User: How can an antibody grip a helical surface where greasy side chains lie among charged ones? That is the problem posed by this site on a rhodanese domain-containing protein from a Flavobacteriales bacterium.

The target is: MEISAQTLKDYILKGKNFQLIDIRENYEFEAYNIGGINIPMDEVMTNLHLLDFKKPIVFCCTEGLKSKALINILNRKIENSTLYSLKGGIMNYYEEFEI

The starting Fv is: VH: EVQLVESGGGLIQPGGSLRLSCVVSGFPVRDAIMSWIRQAPGKGLEWVSVIISDTVTDYADSVKGRFTISRDSSQNTLYLQMNSLRAEDTAVYYCARVADEQTAWGQGTLVTVSS VL: DIQMTQSPSPLSASVGDRVTITCQASQDVGDELNWYQQKPGKAPKLLIHDGSKLAAGVPSRFSGSGSGTDFTFTISSLQPEDIATYYCQQQEYFPWTFGGGTKVEIK

A model of the two together, with the target as the first chain:
């Protein structure tokens, strides 16, 4: 399931109880991010213990393609989870709110 | 220009193994979401497998445990290792880049599994 | 698994006709729906992605609409080169699933 940049911004501003996971490389996260935890894509499957599947989790990447595919894979492995991908990724979020 | 060229198909007996290759040009395979899709003769399209990264892959239930998707970034090539082949695996196998408006497919390679 | 049901199949139409193909998903797939064209002996070609967005280089006579479970693909004025089988595909959940196809013929 995808989440819009506006809805994610609202979640952050309202202090919603959710996890934000940035799956880009560490250097990309350090250059610019919108918060949350950085778990690079290749480290996600070995770091599932860092994820709380009992609450909503929003995954984001640069353009939203890899995070969308990742949640599809996780949905086959994890029952009753609520997983979102940031539509348009960090790049779209930046364009909507930082420029 | 984006091109995807599959190879490695052929005639094989049930229980045999084949490795399909997809040589990619126009983009780095390691940066792409890549997939295998197959089409049995006269039938529709069936998703087989996807690779998002070297450690994040997935498979259709019908092939899980028998097929392995992988890639070699230095040769810009996607692979599908097919083991324990069955008659129902007979199909044209396509590799594809999954990229919204830039999604592209190869021309396919035929795998025939027959005694 | 999500079932994708296409109709009609097959479809005959004349050059210049408006052609409409529908696709129903067994579950809500948002806008994660693609339309492919496949000509005999050729690989599928992406025409529409995300329900309604035209792929690069695709003529404007092709269009898509819908979201959730009900999707529509339209050729505004059928051309002879549009003889093909058209497939919908959902991309919201693995396994990614395709409709059964709609063969479009000129009559």
């Amino acid at each position: 399931m995808e989440i819009s940049a506006q809805t994610l911004k609202d979640y952050i501003l309202k202090g919603k109880n959710f996890q934000l996971i940035d799956i880009r490389e560490n250097y990309e996260f350090e250059a610019y991010n919108i918060g949350g935890i950085n778990i690079p894509m290749d480290e996600v499957m070995t770091n599932l213990h860092l994820l709380d599947f009992k609450k909503p989790i929003v995954f984001c990447c640069t353009e939203g393609l890899k995070s969308k595919a990742l949640i599809n894979i996780l949905n086959r492995k994890i029952e009753n989870s609520t997983l979102y991908s940031l539509k348009g990724g960090i790049m779209n979020y930046y364009e909507e709110f930082e420029i | 220009e984006v091109q995807l060229v599959e190879s490695g198909g052929g005639l094989i007996q049930p229980g045999g193994s084949l490795r399909l290759s997809c040589v990619v040009s126009g983009f780095p395979v390691r940066d792409a979401i890549m997939s295998w899709i197959r089409q049995a003769p006269g039938k529709g399209l069936e998703w087989v497998s996807v690779i998002i990264s070297d450690t994040v892959t997935d498979y259709a239930d019908s092939v899980k445990g028998r097929f392995t998707i992988s890639r070699d970034s230095s040769q810009n090539t996607l692979y599908l290792q097919m083991n324990s082949l069955r008659a129902e695996d007979t199909a044209v196998y396509y590799c594809a880049r999954v990229a919204d408006e830039q999604t592209a497919w190869g021309q396919g390679t035929l795998v025939t599994v027959s005694s | 698994d999500i079932q994708m049901t296409q109709s009609p199949s097959p479809l005959s139409a004349s050059v210049g006709d408006r052609v409409t193909i529908t696709c129903q998903a067994s579950q809500d797939v948002g806008d994660e729906l693609n339309w492919y064209q496949q000509k005999p002996g050729k690989a599928p070609k992406l025409l529409i992605h995300d329900g309604s967005k035209l792929a690069a280089g695709v003529p404007s006579r092709f269009s898509g609409s819908g979201s959730g479970t009900d999707f529509t693909f339209t050729i505004s004025s059928l051309q002879p080169e549009d003889i093909a089988t058209y497939y919908c595909q959902q991309q919201e959940y693995f396994p990614w699933t395709f409709g059964g196809g709609t063969k479009v013929e000129i009559k």

Model: It has to cover the target's M41, L65, A69 and I73 while accommodating D42, K66, K68 and R76. At the start, the second heavy-chain loop, CDR-H2, lies across M41 and I73, while the light chain meets K68 and N72. Binder residues carry H: or L: for heavy or light chain, target residues have no prefix, and numbering is sequential along each chain. All structures and binding effects here are computed, not measured. Each mutant is built on and compared with the reference, the best design so far.

User: How would I to F at position H:52 change the binder's engagement with the target?

Model: It is predicted to weaken engagement greatly. The isoleucine nestles against M41, K66, A69 and I73, whereas the mutant has no reliable placement on the target. A rigid aromatic ring is probably too bulky for that space.

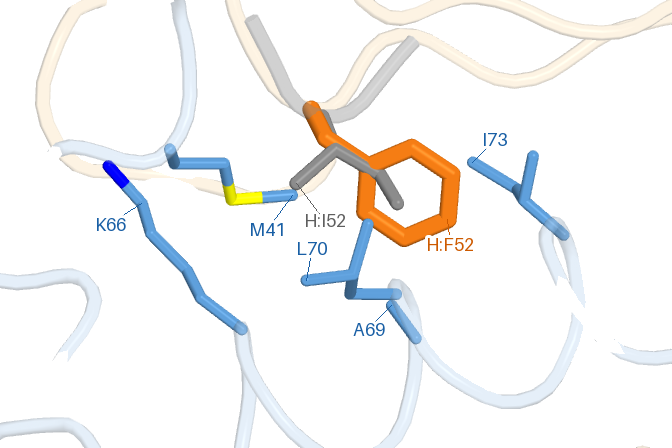
I to F at H:52 beside M41, K66, A69, L70 and I73, with the old side chain gray, the new one orange and target residues blue. Here and below, any dashes link polar atoms that lie close in one sampled model; some don't hold up in repeat predictions, and the text doesn't count them.

User: With Y to L at position L:93 and P to V at position L:95, does the binder still hold on as well?

Model: No, its predicted hold is far poorer. These CDR-L3 residues only graze N72 and R76, respectively, yet the mutant finds no dependable binding arrangement. The loop's shape may be disturbed, though neither substitution can be blamed individually from this pair.

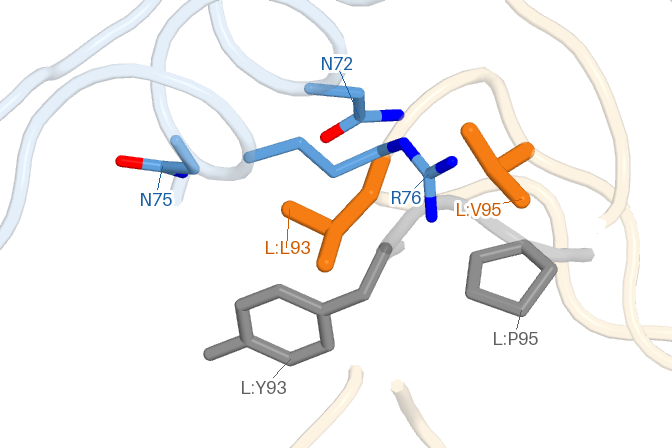
Y to L at L:93 and P to V at L:95, overlaid on the earlier design's pose near N72, N75 and R76.

User: Is Y to Q at position H:59 harmful or helpful to the complex?

Model: Neither; it is modelled as roughly neutral. A backbone hydrogen bond to R76 fades to a slight touch. Elsewhere, L:F94 gains contact with A69, and H:K64 no longer sits near the like-charged R76, but L:E92 approaches the like-charged E2. The tyrosine ring seems dispensable.

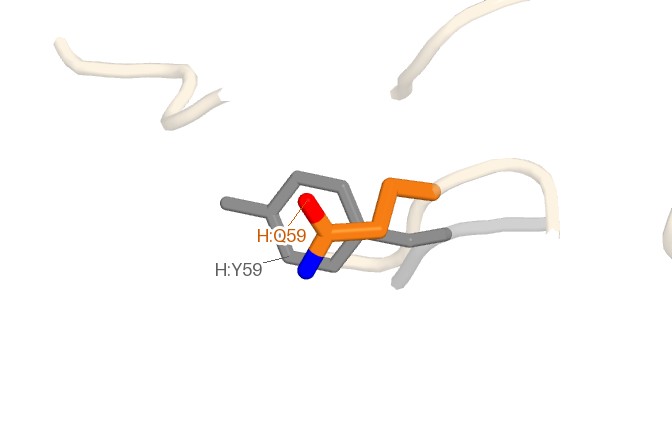
Y to Q at H:59, with no target residue near enough to draw.

User: What does V to Q at position H:56 do to engagement?

Model: It weakens predicted engagement. Glutamine keeps valine's contacts with M41 and M45 and even adds a hydrogen bond to the M41 backbone. That bond may not repay the cost of taking a polar amide out of water and setting it against methionines.

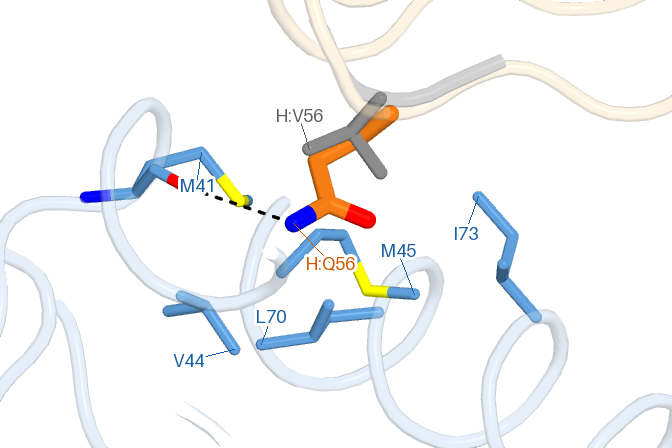
V to Q at H:56, with M41, V44, M45, L70 and I73.

User: Does the mutant with V to K at position H:50 hold on as well as the reference?

Model: No, it is expected to hold on far less well. Valine just brushes I73, and with lysine no convincing complex emerges. There is probably little room here for a long side chain, especially a charged one.

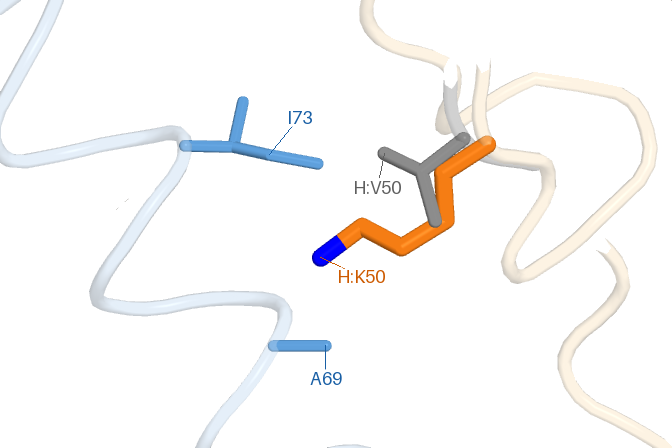
V to K at H:50, near A69 and I73.

User: Are D to W at position H:58 and E to T at position L:92 together harmful or helpful?

Model: Very harmful, by prediction. H:D58 lies against I73 and forms a salt bridge with R76, while L:E92 hydrogen-bonds to N72 through its backbone. The mutant has no trustworthy pose. Trading a salt bridge for a bulky ring is a plausible cause, but the light-chain substitution could also contribute.

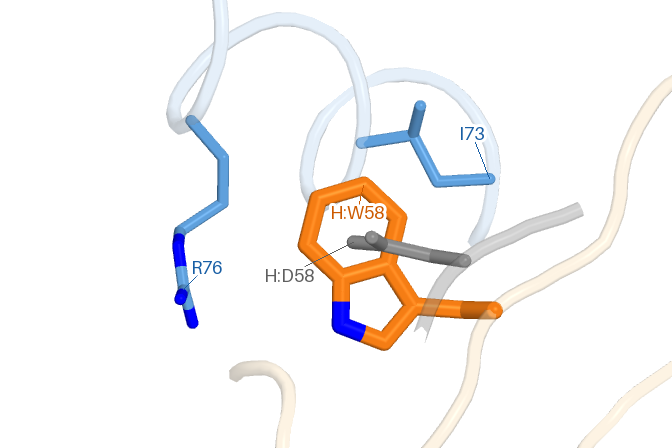
D to W at H:58, beside I73 and R76.

User: How would E to D at position L:32 change engagement?

Model: Predicted engagement is essentially unchanged. The shorter acid loses its snug contact with K68 but keeps the salt bridge, and it remains near the like-charged E2. Either length appears adequate for pairing with the lysine.

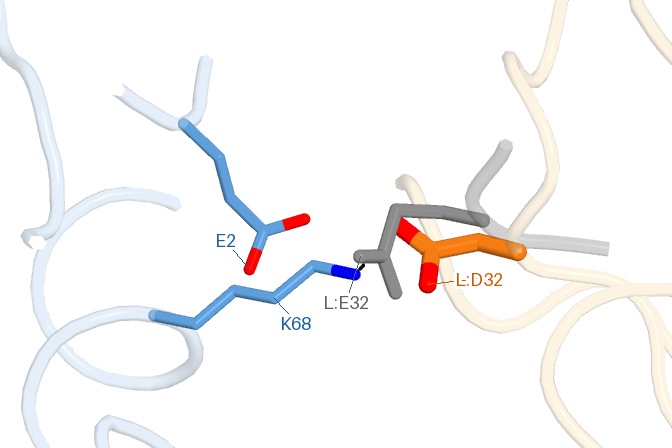
E to D at L:32, with E2 and K68.

User: Does the binder keep its hold with Y to E at position H:59 and W to H at position L:96?

Model: Yes, about as well in the model. H:59 retains its backbone hydrogen bond to R76, and neither residue at L:96 steadily touches the target. H:R30 and H:T55 gain backbone hydrogen bonds to K66 and D42, respectively, and H:V56 reaches I73, while L:F94 loses contact with R76. These shifts bring no net advantage.

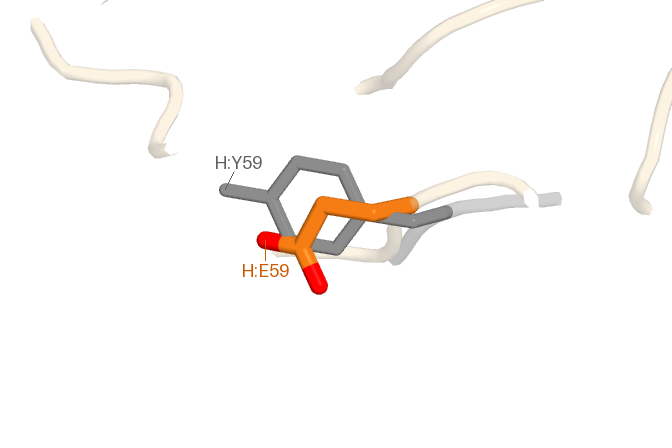
Y to E at H:59, with no target residue within drawing range.

User: Is D to K at position H:100 harmful or helpful?

Model: Helpful, according to the prediction, so this mutant becomes the reference. The CDR-H3 aspartate only skims L65 and K68, and the lysine makes no steady target contact. The contacts do not explain the gain, and simple charge pairing with K68 would suggest the opposite result.

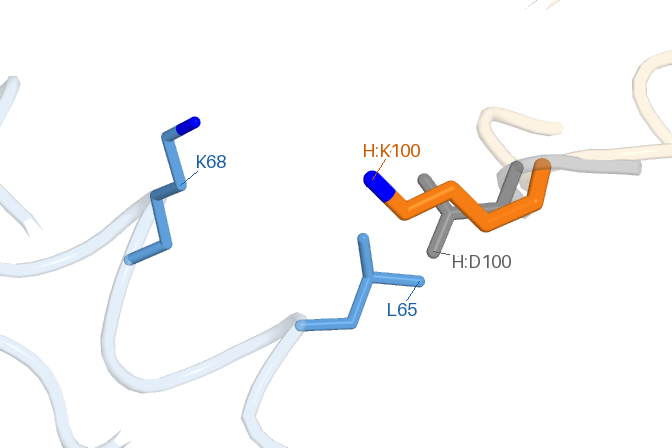
D to K at H:100, near L65 and K68.

User: How does Y to R at position L:93 affect engagement?

Model: It leaves computed engagement about where it is. Arginine, like tyrosine, only grazes N72. A side chain so lightly involved can apparently change its chemistry at little cost.

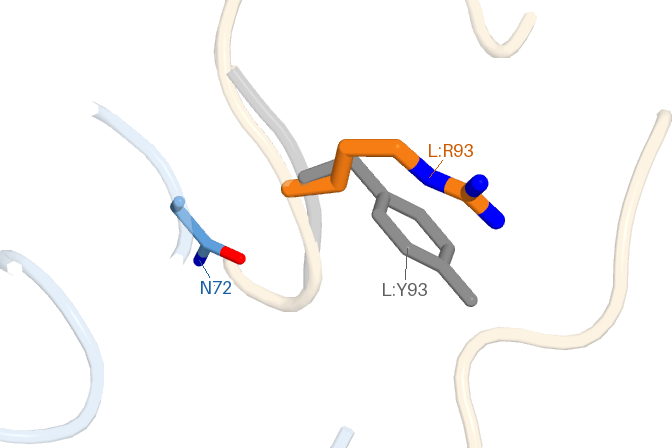
Y to R at L:93, next to N72.

User: Does the mutant with P to S at position L:95 still hold onto the target as well?

Model: No, the predicted hold is much weaker. Proline hardly meets R76, yet replacing it alone leaves the binder without a credible pose. Its ring restricts the backbone and probably shapes CDR-L3, positioning L:F94 against the target. That would also fit the earlier pair containing valine here.

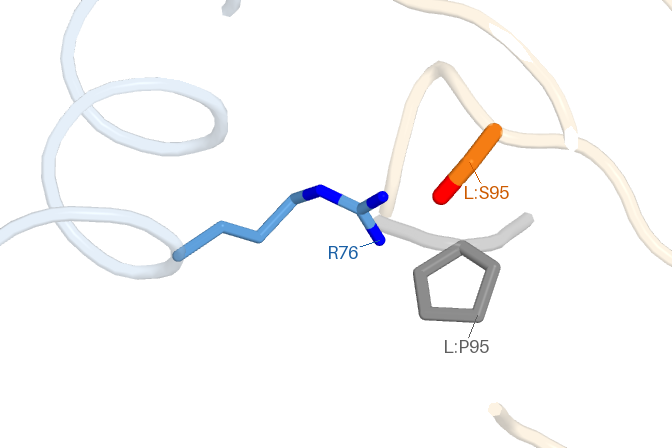
P to S at L:95, near R76.

User: Do S to I at position H:53 and Y to F at position L:93 harm or help the complex?

Model: They are predicted to harm it. Isoleucine rests against M41 and D42 but cannot make serine's hydrogen bond to D42, and H:T55 loses its hydrogen bonds to that residue too. L:F93 merely brushes N72 and N75. L:E92 gains a hydrogen bond to the M1 backbone, while L:D31 nears the like-charged E2. Lost bonding around D42 is the likelier cause, though the pair does not isolate it.

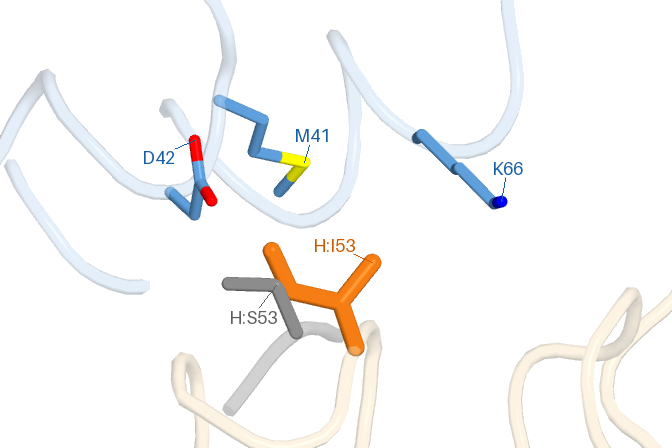
S to I at H:53, with M41, D42 and K66.

User: How would G to S at position L:30 and F to L at position L:94 change engagement?

Model: They strengthen predicted engagement, and both enter the reference. L:30 has no steady target contact before or after. At L:94, leucine keeps N72 and I73 and exchanges A69 for R76. H:V56 also gains contact with M45 and I73, and H:D31 gains a backbone hydrogen bond to K66, although H:T55 loses a bond to D42. Leucine may let the partners settle together better, but the credit belongs to the pair.

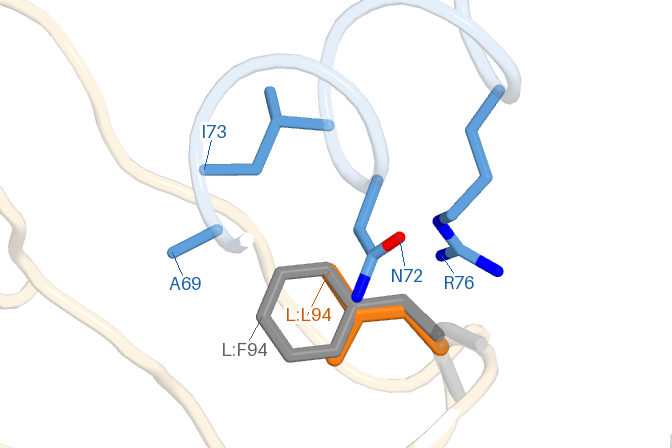
F to L at L:94, beside A69, N72, I73 and R76.

User: With V to I at position H:98, does the binder hold on as before?

Model: Yes, just about as well in the prediction. Neither side chain has a lasting contact with the target, so the extra carbon seems to have nothing to grip.

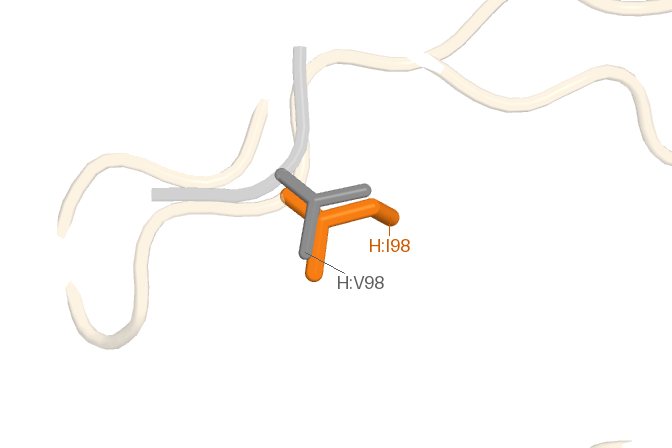
V to I at H:98, with no target residue close enough to show.

User: Are I to Y at position H:52 and S to G at position H:53 harmful or helpful?

Model: The modelled effect is very harmful. Tyrosine keeps M41, K66 and A69 and adds a backbone hydrogen bond to K66, but loses I73. Glycine gives up the hydrogen bond to D42. H:V56 loses M45 and I73, and H:D58 also loses I73, despite a new salt bridge between H:R71 and D42. The ring may prop the loop away from I73, consistent with the phenylalanine result, though glycine could share the blame.

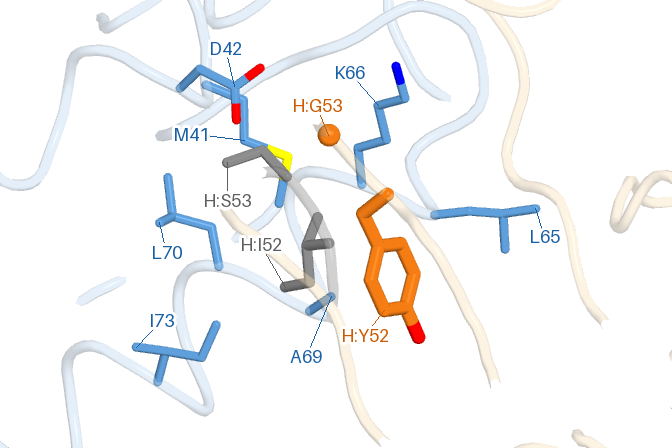
I to Y at H:52 and S to G at H:53, with target residues including M41, D42, K66, A69 and I73.

User: What would A to G at position H:99 do to engagement?

Model: Little is expected to change. Alanine only just reaches L65, and glycine has no steady contact. That marginal touch appears to contribute little.

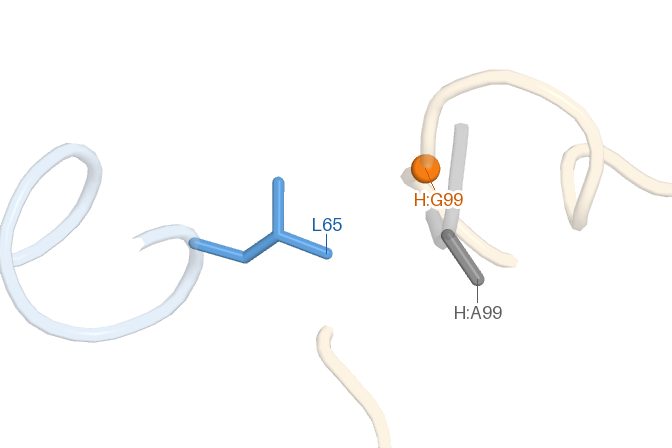
A to G at H:99, near L65.

User: Does the mutant with I to L at position H:52 hold on as well as the reference?

Model: Yes, and even better by prediction, so it becomes the reference. Leucine keeps M41, A69 and I73 but contacts L70 in place of K66. It is the same size as isoleucine and branches farther from the backbone, which probably lets it reach more of the hydrophobic patch without an aromatic ring's bulk.

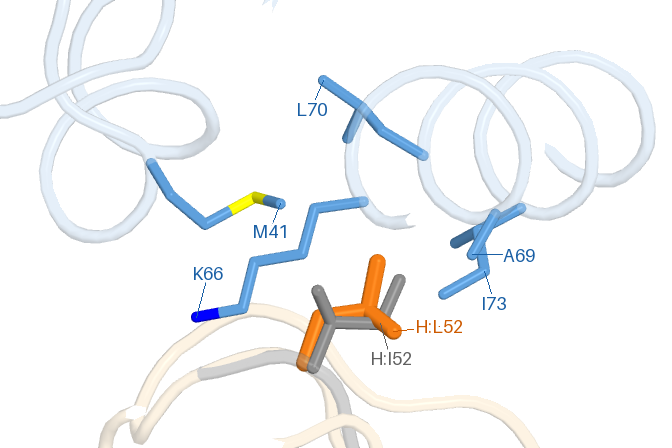
I to L at H:52, among M41, K66, A69, L70 and I73.

User: Is V to F at position H:50 harmful or helpful?

Model: Strongly harmful in the model. Phenylalanine presses against A69 and I73, where valine only grazes I73, but H:D58 loses its close packing with R76. Together with the lysine result, this suggests that larger side chains crowd the interface here, even when they add contact.

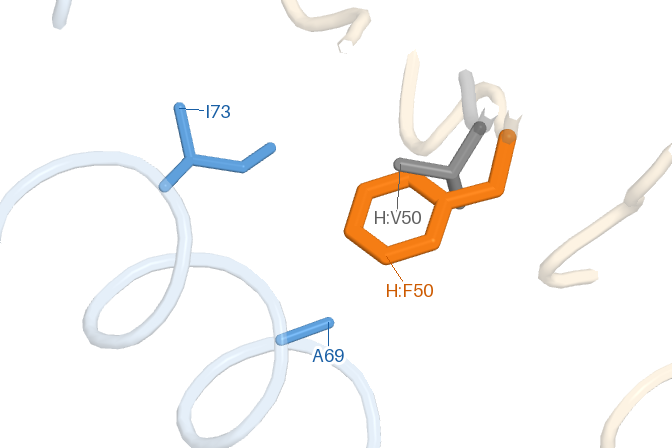
V to F at H:50, beside A69 and I73.

User: Which design is best overall?

Model: The one combining D to K at H:100, G to S at L:30, F to L at L:94 and I to L at H:52. Its predicted binding is far better than the starting design's, and its interface is modelled with confidence. In this complex H:K100 does lie against L65, and L:E92 supplies the salt bridge to K68.

Its sequence is: VH: EVQLVESGGGLIQPGGSLRLSCVVSGFPVRDAIMSWIRQAPGKGLEWVSVILSDTVTDYADSVKGRFTISRDSSQNTLYLQMNSLRAEDTAVYYCARVAKEQTAWGQGTLVTVSS VL: DIQMTQSPSPLSASVGDRVTITCQASQDVSDELNWYQQKPGKAPKLLIHDGSKLAAGVPSRFSGSGSGTDFTFTISSLQPEDIATYYCQQQEYLPWTFGGGTKVEIK

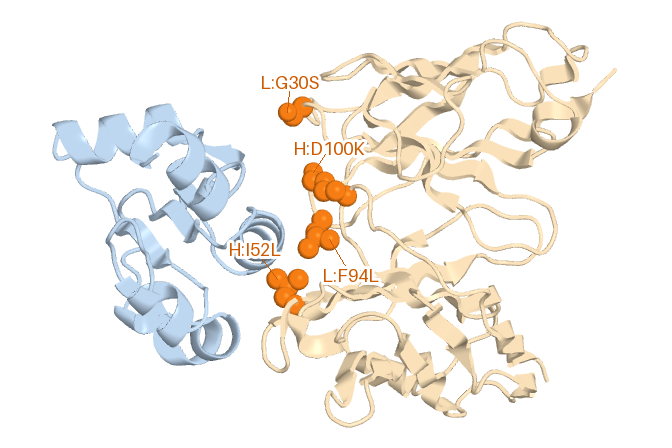
The whole final complex, with the target pale blue, the binder pale orange and side chains that differ from the start as orange spheres.

User: So what does this target want from a binder?

Model: The predictions favor moderately sized aliphatic side chains over its hydrophobic surface: leucine at H:52 against M41, A69, L70 and I73, and valine at H:56 against M41. H:I33 covers L65 and K66, though it is untested. Leucine at L:94 fits against N72, I73 and R76, and is favored together with serine at L:30.

Around that core, the favored design offers hydroxyl side chains at H:53 and H:55 to D42, and acids at H:58 and H:61 to R76 and at L:92 to K68, although none of these is tested alone. Lysine is preferred to aspartate at H:100 for reasons that remain unclear.

The predictions argue against aromatic rings at H:52, large side chains at H:50, a polar amide at H:56 and replacing the proline at L:95. An added contact is no guarantee of better predicted binding, and a residue that hardly meets the target may still be needed to position those that do.